A binder for this site has to cover a row of oily side chains on a helix, which offer few hydrogen bonds to fix a partner in place, with charged and polar groups off to one side. The target is a bacterial pyridoxamine 5'-phosphate oxidase N-terminal domain-containing protein, possibly just one domain of it, and the binder is a nanobody. Every structure and binding outcome here was predicted, and none was measured.

Target sequence: MGFAAFAGHKYLNLETFKKDGTGVKTPVWFAADSSSSLDSNDARLYVYTIGVSGKVKRIRNNPRVKIAPCDMRGKVLGDWVDAQAQIVTGEEDARGVRLLNKKYFPWKQLLDFFAKFRNRQHTVFVLRSA

Starting nanobody: QLQLVESGGGLVQAGGSLRLSCTASGRAVVMGWFRQGPGKEREFVALIIVIGGVTYYADSVKGRFTISRDNAKNTLYLQMNSLKSEDTAVYYCAALLDPRLLSEEYLYWGKGTRVTVSS

The two are predicted to dock like this:
Amino acid sequence: MGFAAFAGHKYLNLETFKKDGTGVKTPVWFAADSSSSLDSNDARLYVYTIGVSGKVKRIRNNPRVKIAPCDMRGKVLGDWVDAQAQIVTGEEDARGVRLLNKKYFPWKQLLDFFAKFRNRQHTVFVLRSA
Amino acid sequence: QLQLVESGGGLVQAGGSLRLSCTASGRAVVMGWFRQGPGKEREFVALIIVIGGVTYYADSVKGRFTISRDNAKNTLYLQMNSLKSEDTAVYYCAALLDPRLLSEEYLYWGKGTRVTVSS
Repeated sequence: MGFAAFAGHKYLNLETFKKDGTGVKTPVWFAADSSSSLDSNDARLYVYTIGVSGKVKRIRNNPRVKIAPCDMRGKVLGDWVDAQAQIVTGEEDARGVRLLNKKYFPWKQLLDFFAKFRNRQHTVFVLRSA
Repeated sequence: QLQLVESGGGLVQAGGSLRLSCTASGRAVVMGWFRQGPGKEREFVALIIVIGGVTYYADSVKGRFTISRDNAKNTLYLQMNSLKSEDTAVYYCAALLDPRLLSEEYLYWGKGTRVTVSS
């Protein structure tokens, strides 16, 4: 129950849906919320994305998504599960960023450094059980 | 293809110092050091962003190790002080060429240089 299958994985594959129902799958970074167990119904995963991406637009239109653990190239390593995605701001965004900074050190810090040269926007989602 | 050649490894007593060097055949945007101890996975040690000289260190080496770079010689250094037995490992020079590909899997690697810290 919850997101237990994601424990120990570096990436998850995120499937978001176009208005016509077509799924788009992309591997993403994620960090589990340390305040709750991945086994619980309250489990949360924070996802980091750069740029104004199609997945941001798709989630705004349809917050129902599917996720699976995967490798860097997106090869699925476990079962797909349903989730709800919510773009976060303020304190919840800051919490997600702190968890991601810790999990992906030093790569997240490199990403942030180079993103300012490219004037890229960043978005954090939270994923909850459907 | 980028070539990375490490040198400076050896046997040293605990509390001692070593300086590792890595000469690169071309330009990189990030350079760094990783290490693999006996029976362990490869782990991050230190890196430097070439433009601006910003550095990051693993907590286990902060205050003891210093990463630096000589632009003219295209050479990366790791000064290792106050060495501990836990620092025994093969040390790998690594470089990242494309700032859009920020993952360990996109690093170019040297062959490694062995550091052994004896009690």

In the starting model, the nanobody lay against the target's helical residues P106, W107, Q109, L110, L111, F113 and F114, and reached its loop residues M72 and F105. All replacements were in the nanobody, and each variant was made from and compared with the running best, initially the starting design.

The first variant was L to V at position 47, where leucine rested on target P106 and L110. Computed binding went down sharply, and no reliable pose emerged. Valine may be too short to reach that surface.

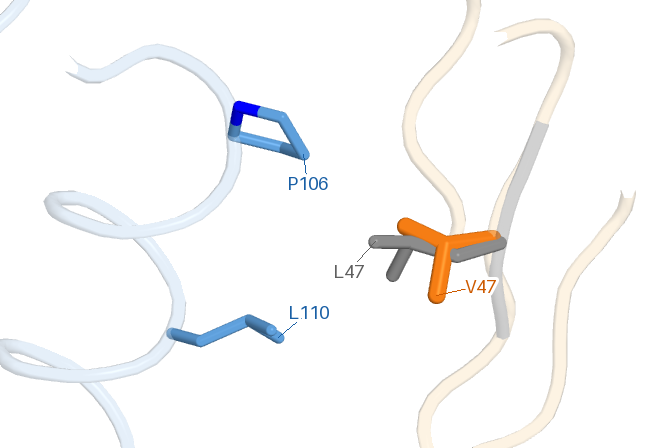
L to V at position 47, overlaid on the earlier pose, with the old side chain gray, the new one orange, and target P106 and L110 blue. Throughout, dashed lines are the polar contacts of just the one model drawn; the text follows the consensus of the predictions, so the two can differ.

Next came L to R at position 101, a residue with no consistent target contact. The modelled interface deteriorated badly, leaving the nanobody's placement uncertain. Direct contacts don't explain this, though the leucine might support the shape of its own loop.

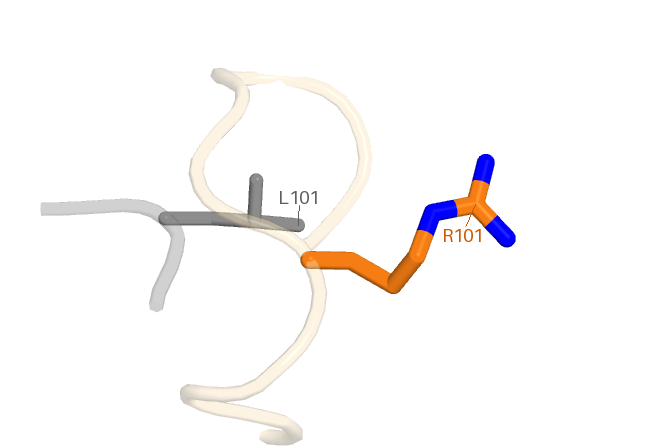
L to R at position 101 on the earlier pose, with no target residue close enough to draw.

E to Y at position 105 replaced a glutamate lying against target M72. Predicted affinity decreased steeply, with no dependable complex. A bulky ring may fit poorly there, or the negative charge may matter.

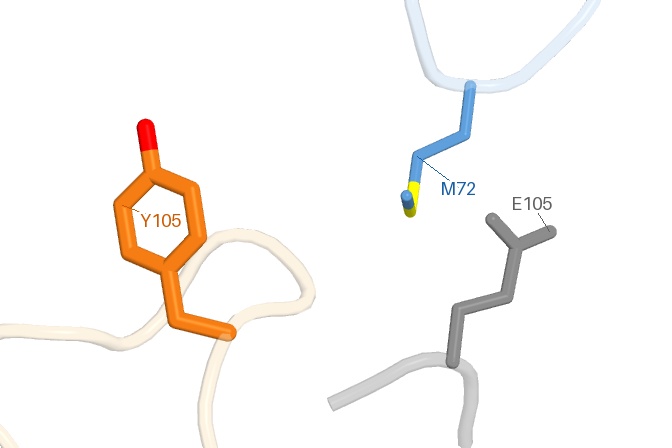
E to Y at position 105, overlaid beside target M72.

L to Y at position 47 was paired with L to I at position 107. The former leucine touched target P106 and L110, the latter target W107. By the model, this variant was far less likely to bind. It had no trustworthy pose, and either the phenol or the shifted branch could have been responsible.

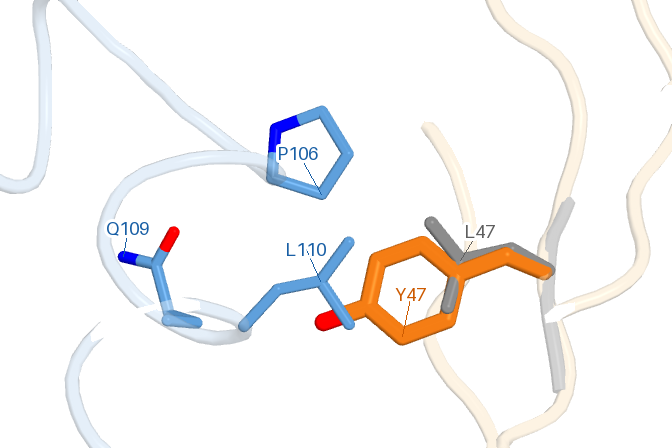
L to Y at position 47, overlaid near target P106, Q109 and L110.

Another variant combined V to Q at position 29, which touched target F114, with L to H at position 47, against target P106 and L110. The modelled interaction got much weaker and the pose became uncertain. Both replacements brought polar groups to nonpolar contacts, a plausible cost in either place.

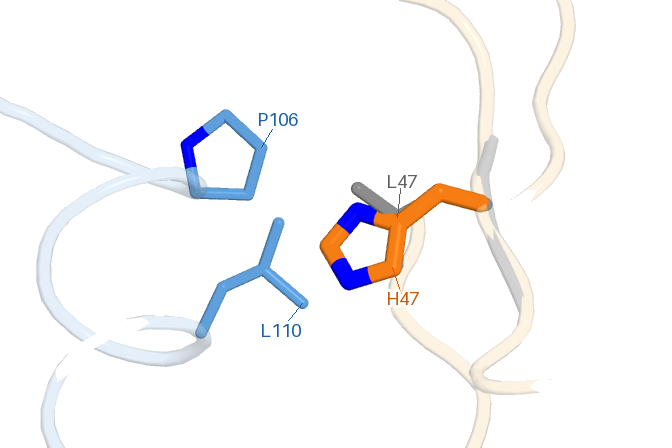
L to H at position 47, overlaid near target P106 and L110.

I to L at position 49 came with Y to E at position 56. The isoleucine had met target L110 and F113, and the tyrosine target F105 and Q109. Computed binding dropped a long way, without a convincing pose. The altered branching, the new charge or both may have spoiled the fit.

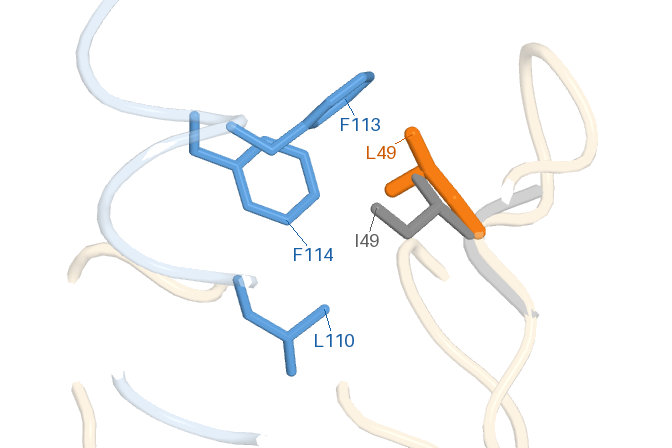
I to L at position 49, overlaid near target L110, F113 and F114.

S to M at position 103 and L to F at position 107 changed a serine that only grazed target Y11, M72 and W107, and a leucine resting on that same tryptophan. Predicted affinity decreased greatly, and the model could not settle on a complex. Both side chains grew, so crowding is a possibility.

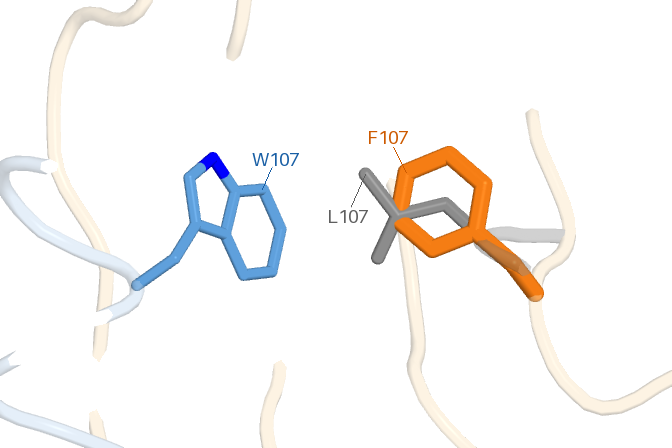
L to F at position 107, overlaid beside target W107.

D to T at position 98, which had no stable target partner, accompanied E to D at position 104, which leaned on target W107. The modelled interface deteriorated severely, with no clear pose. Aspartate may have lacked the reach, or losing the nanobody's D98 may have disturbed its loop.

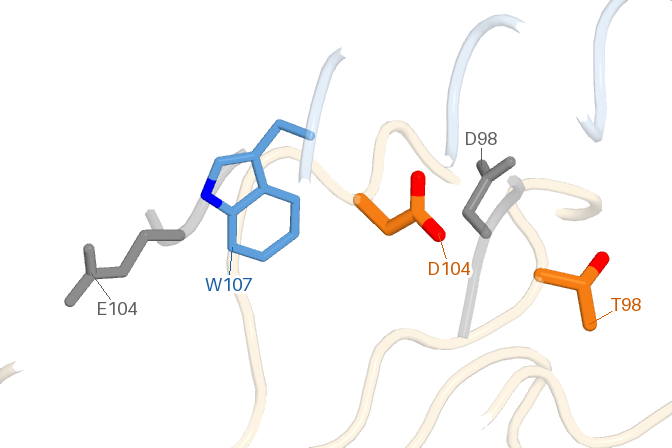
E to D at position 104 and D to T at position 98, overlaid with target W107.

P to W at position 99 was tried with L to F at position 102. Both original residues touched target F114, and the leucine also met L110 and L111. The model made this variant much less likely to bind and could not place it reliably. The rings may have been too large, and removing proline could also have loosened the loop.

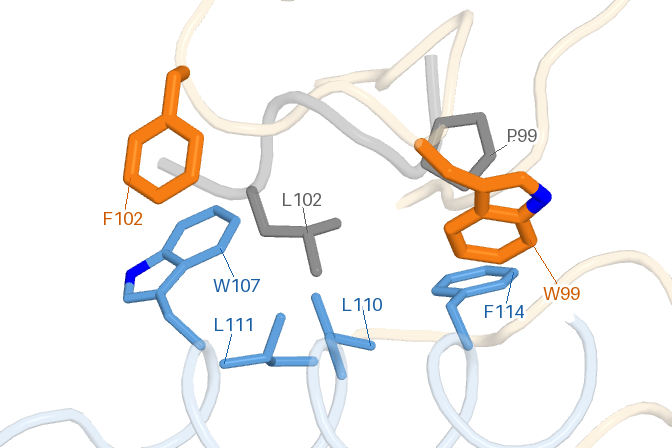
L to F at position 102 and P to W at position 99, overlaid near target W107, L110, L111 and F114.

L to Q at position 102 changed only that leucine, with its contacts to target L110, L111 and F114. Computed binding went far down, and no credible pose remained. An amide is probably costly to bury among side chains that cannot hydrogen bond to it.

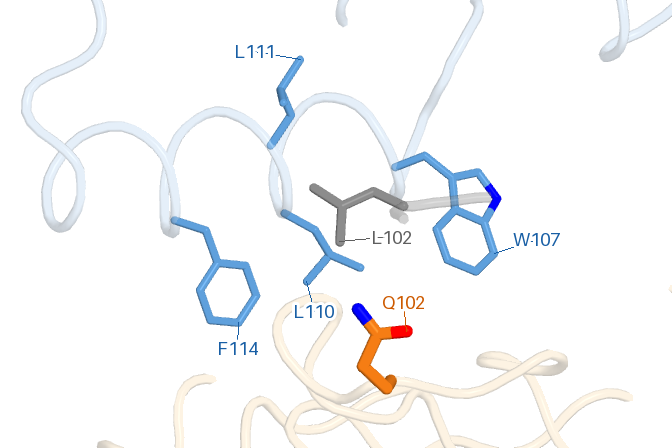
L to Q at position 102, overlaid near target W107, L110, L111 and F114.

Y to L at position 56 replaced the tyrosine lying on target F105 and Q109. The modelled interface improved, and this became the running best. Leucine kept only the contact with target Q109, so the contacts don't account for the gain. Perhaps the smaller side chain was easier to accommodate.

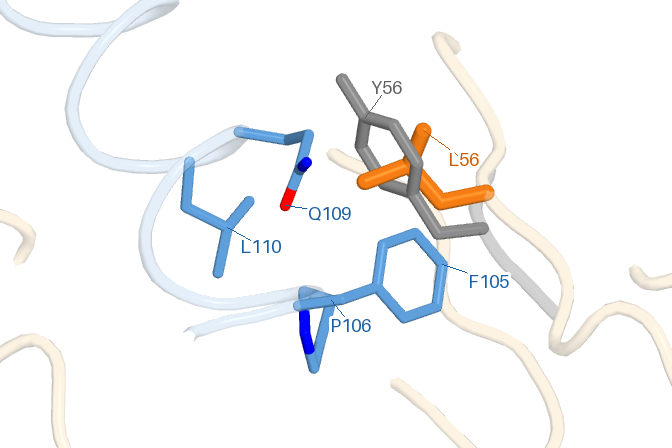
Y to L at position 56, with target F105, P106, Q109 and L110.

On that background, I to V at position 49 was combined with the reversal, L to Y at position 56. The isoleucine now touched target L110, F113 and F114, and the leucine Q109. Predicted affinity decreased sharply. Tyrosine still met target Q109, but valine retained only F113. Lost helix coverage probably added to the cost of the reversal, although the valine was never tested alone.

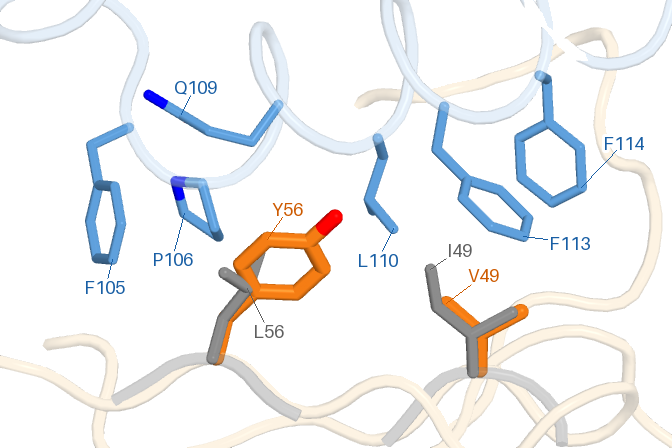
I to V at position 49 and L to Y at position 56, with target residues including Q109, L110, F113 and F114.

L to V at position 102 shortened the side chain facing target L110, L111 and F114. The modelled interaction became far weaker, with no well-defined pose. Valine presumably filled that space less completely.

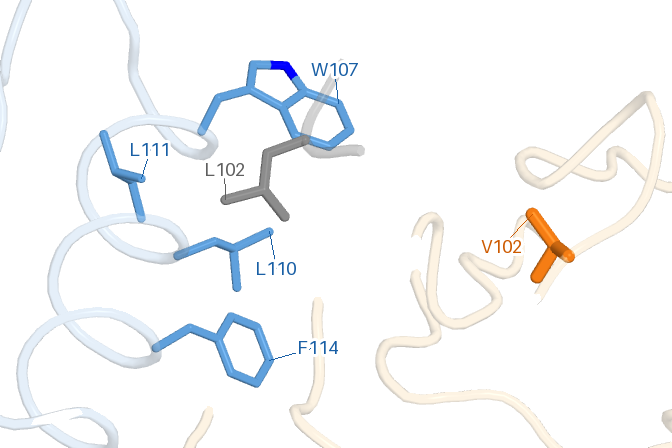
L to V at position 102, overlaid near target W107, L110, L111 and F114.

L to Y at position 102 put a larger residue at those same contacts. Computed binding fell heavily, and the placement was again unreliable. Taken with the other replacements here, this suggests a need for both leucine's shape and its nonpolar character.

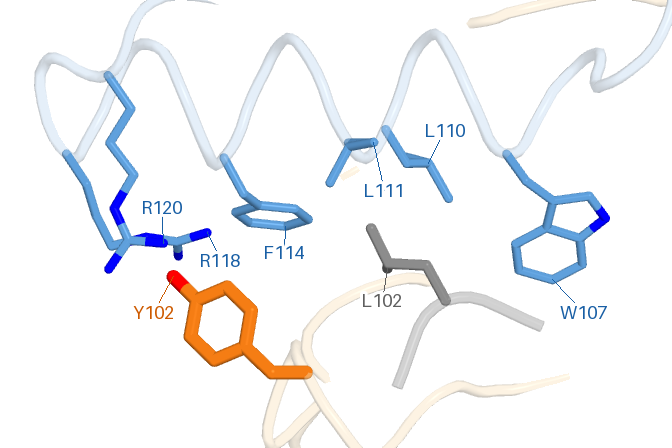
L to Y at position 102, overlaid near target W107, L110, L111, F114, R118 and R120.

L to F at position 47 arrived with S to D at position 103. The leucine sat on target P106 and L110, while the serine just brushed Y11, M72 and W107. Predicted affinity increased, and both replacements joined L56 in the running best. Phenylalanine kept the old contacts and added target W107. Aspartate formed a salt bridge with target K10, a hydrogen bond to Y11 and a contact with M72.

Elsewhere, nanobody V54 gained target F113, nanobody L56 gained target L110, and nanobody L102 traded target F114 for W107. Wider nonpolar coverage and a polar anchor could each have helped, but no variant separated them.

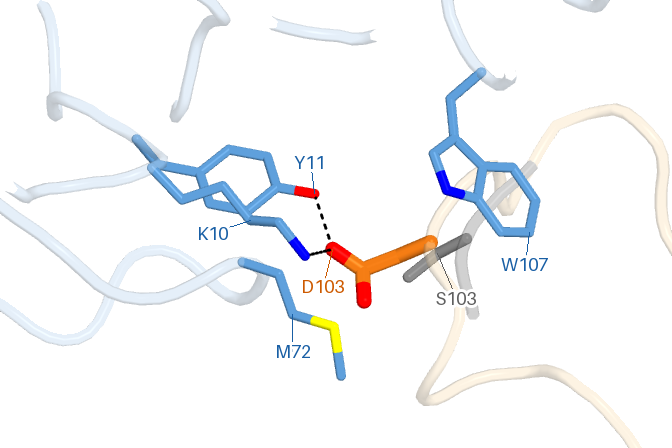
S to D at position 103, with target K10, Y11, M72 and W107.

E to W at position 105 then replaced the glutamate beside target M72. The modelled interaction got weaker. Tryptophan still touched that methionine, and nanobody F34 picked up target W107, so lost contacts were not the explanation. As with tyrosine, added bulk or lost charge may have been the cost.

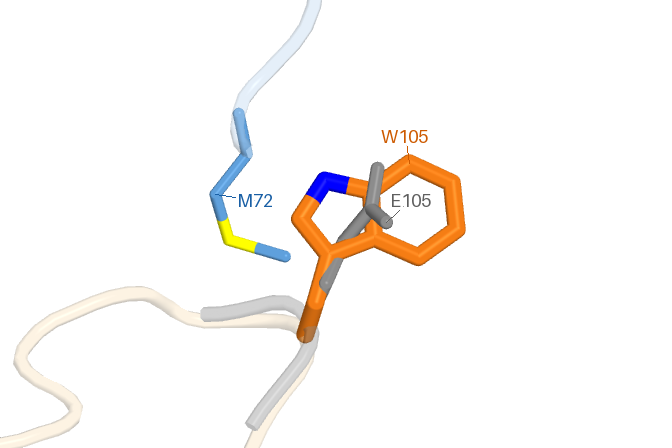
E to W at position 105, with target M72.

V to I at position 54 enlarged a residue resting on target F113. Computed binding was essentially unchanged, and the running best kept its valine. Isoleucine only skimmed the ring, suggesting that this contact contributed little.

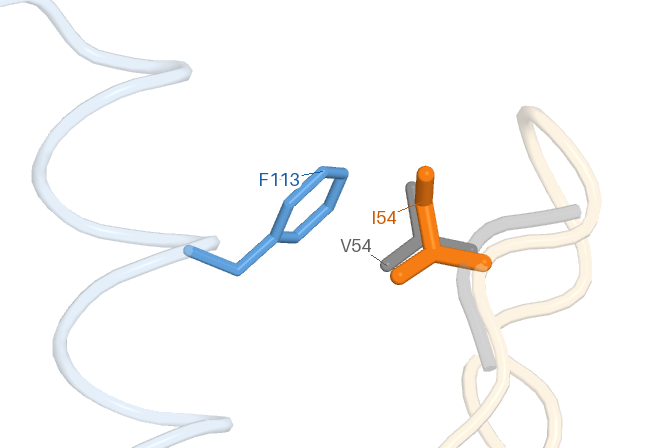
V to I at position 54, with target F113.

L to V at position 102 was tried again, now that the leucine contacted target W107, L110 and L111. Predicted affinity decreased, though less drastically than before. Valine kept those partners, while nanobody F34 gained target W107 and nanobody V54 lost target F113. The improved surroundings may have held the pose despite a looser fit.

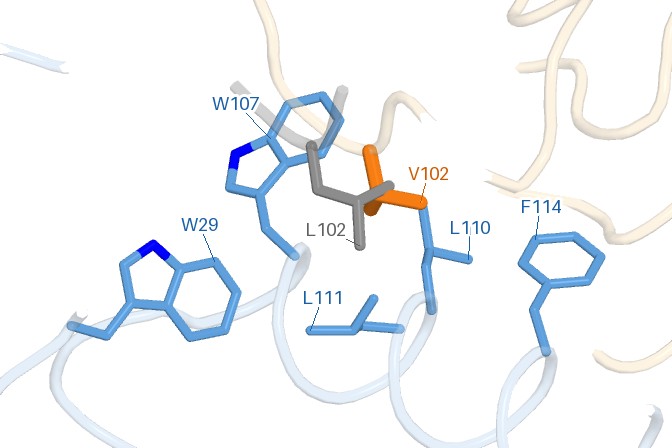
L to V at position 102, with target W29, W107, L110, L111 and F114.

The best design overall carried L to F at position 47, Y to L at position 56 and S to D at position 103. By the model it was far more likely to bind than the start, although its interface was predicted with only moderate confidence.

Final nanobody: QLQLVESGGGLVQAGGSLRLSCTASGRAVVMGWFRQGPGKEREFVAFIIVIGGVTLYADSVKGRFTISRDNAKNTLYLQMNSLKSEDTAVYYCAALLDPRLLDEEYLYWGKGTRVTVSS

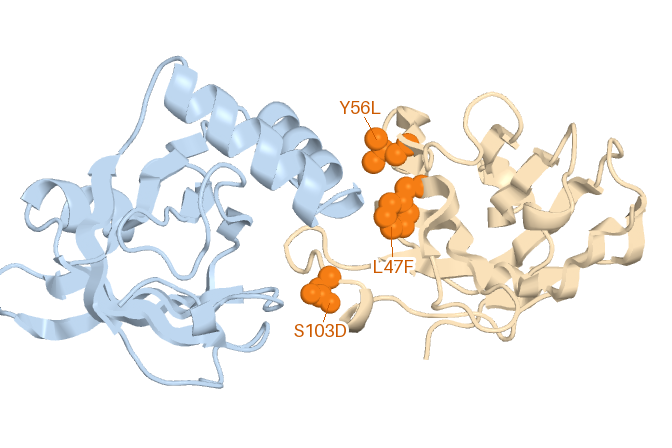
The whole final complex, with the target pale blue, the nanobody pale orange and side chains that differ from the start as orange spheres.

For this target, the predictions favor a closely fitted nonpolar surface over the helix. Nanobody F47, I49 and L102 surrounded target L110 and together reached P106, W107, L111, F113 and F114, with further coverage from the nanobody's V30, F44, P99 and L107. The evidence was clearest at position 102, where leucine beat smaller, polar and aromatic alternatives. Position 47 appeared to need a nonpolar residue at least as large as leucine, and position 56 did better with leucine than tyrosine.

Beside that patch, the favored design placed nanobody D103 against target K10 and Y11, a gain seen only together with nanobody F47, and kept its own E105 and Y106 on target M72. On the nanobody, the predictions argue against large aromatics at position 105, against shortening or adding polarity to the central contacts, and against assuming that a residue like L101 is free to change because it lacks a target partner.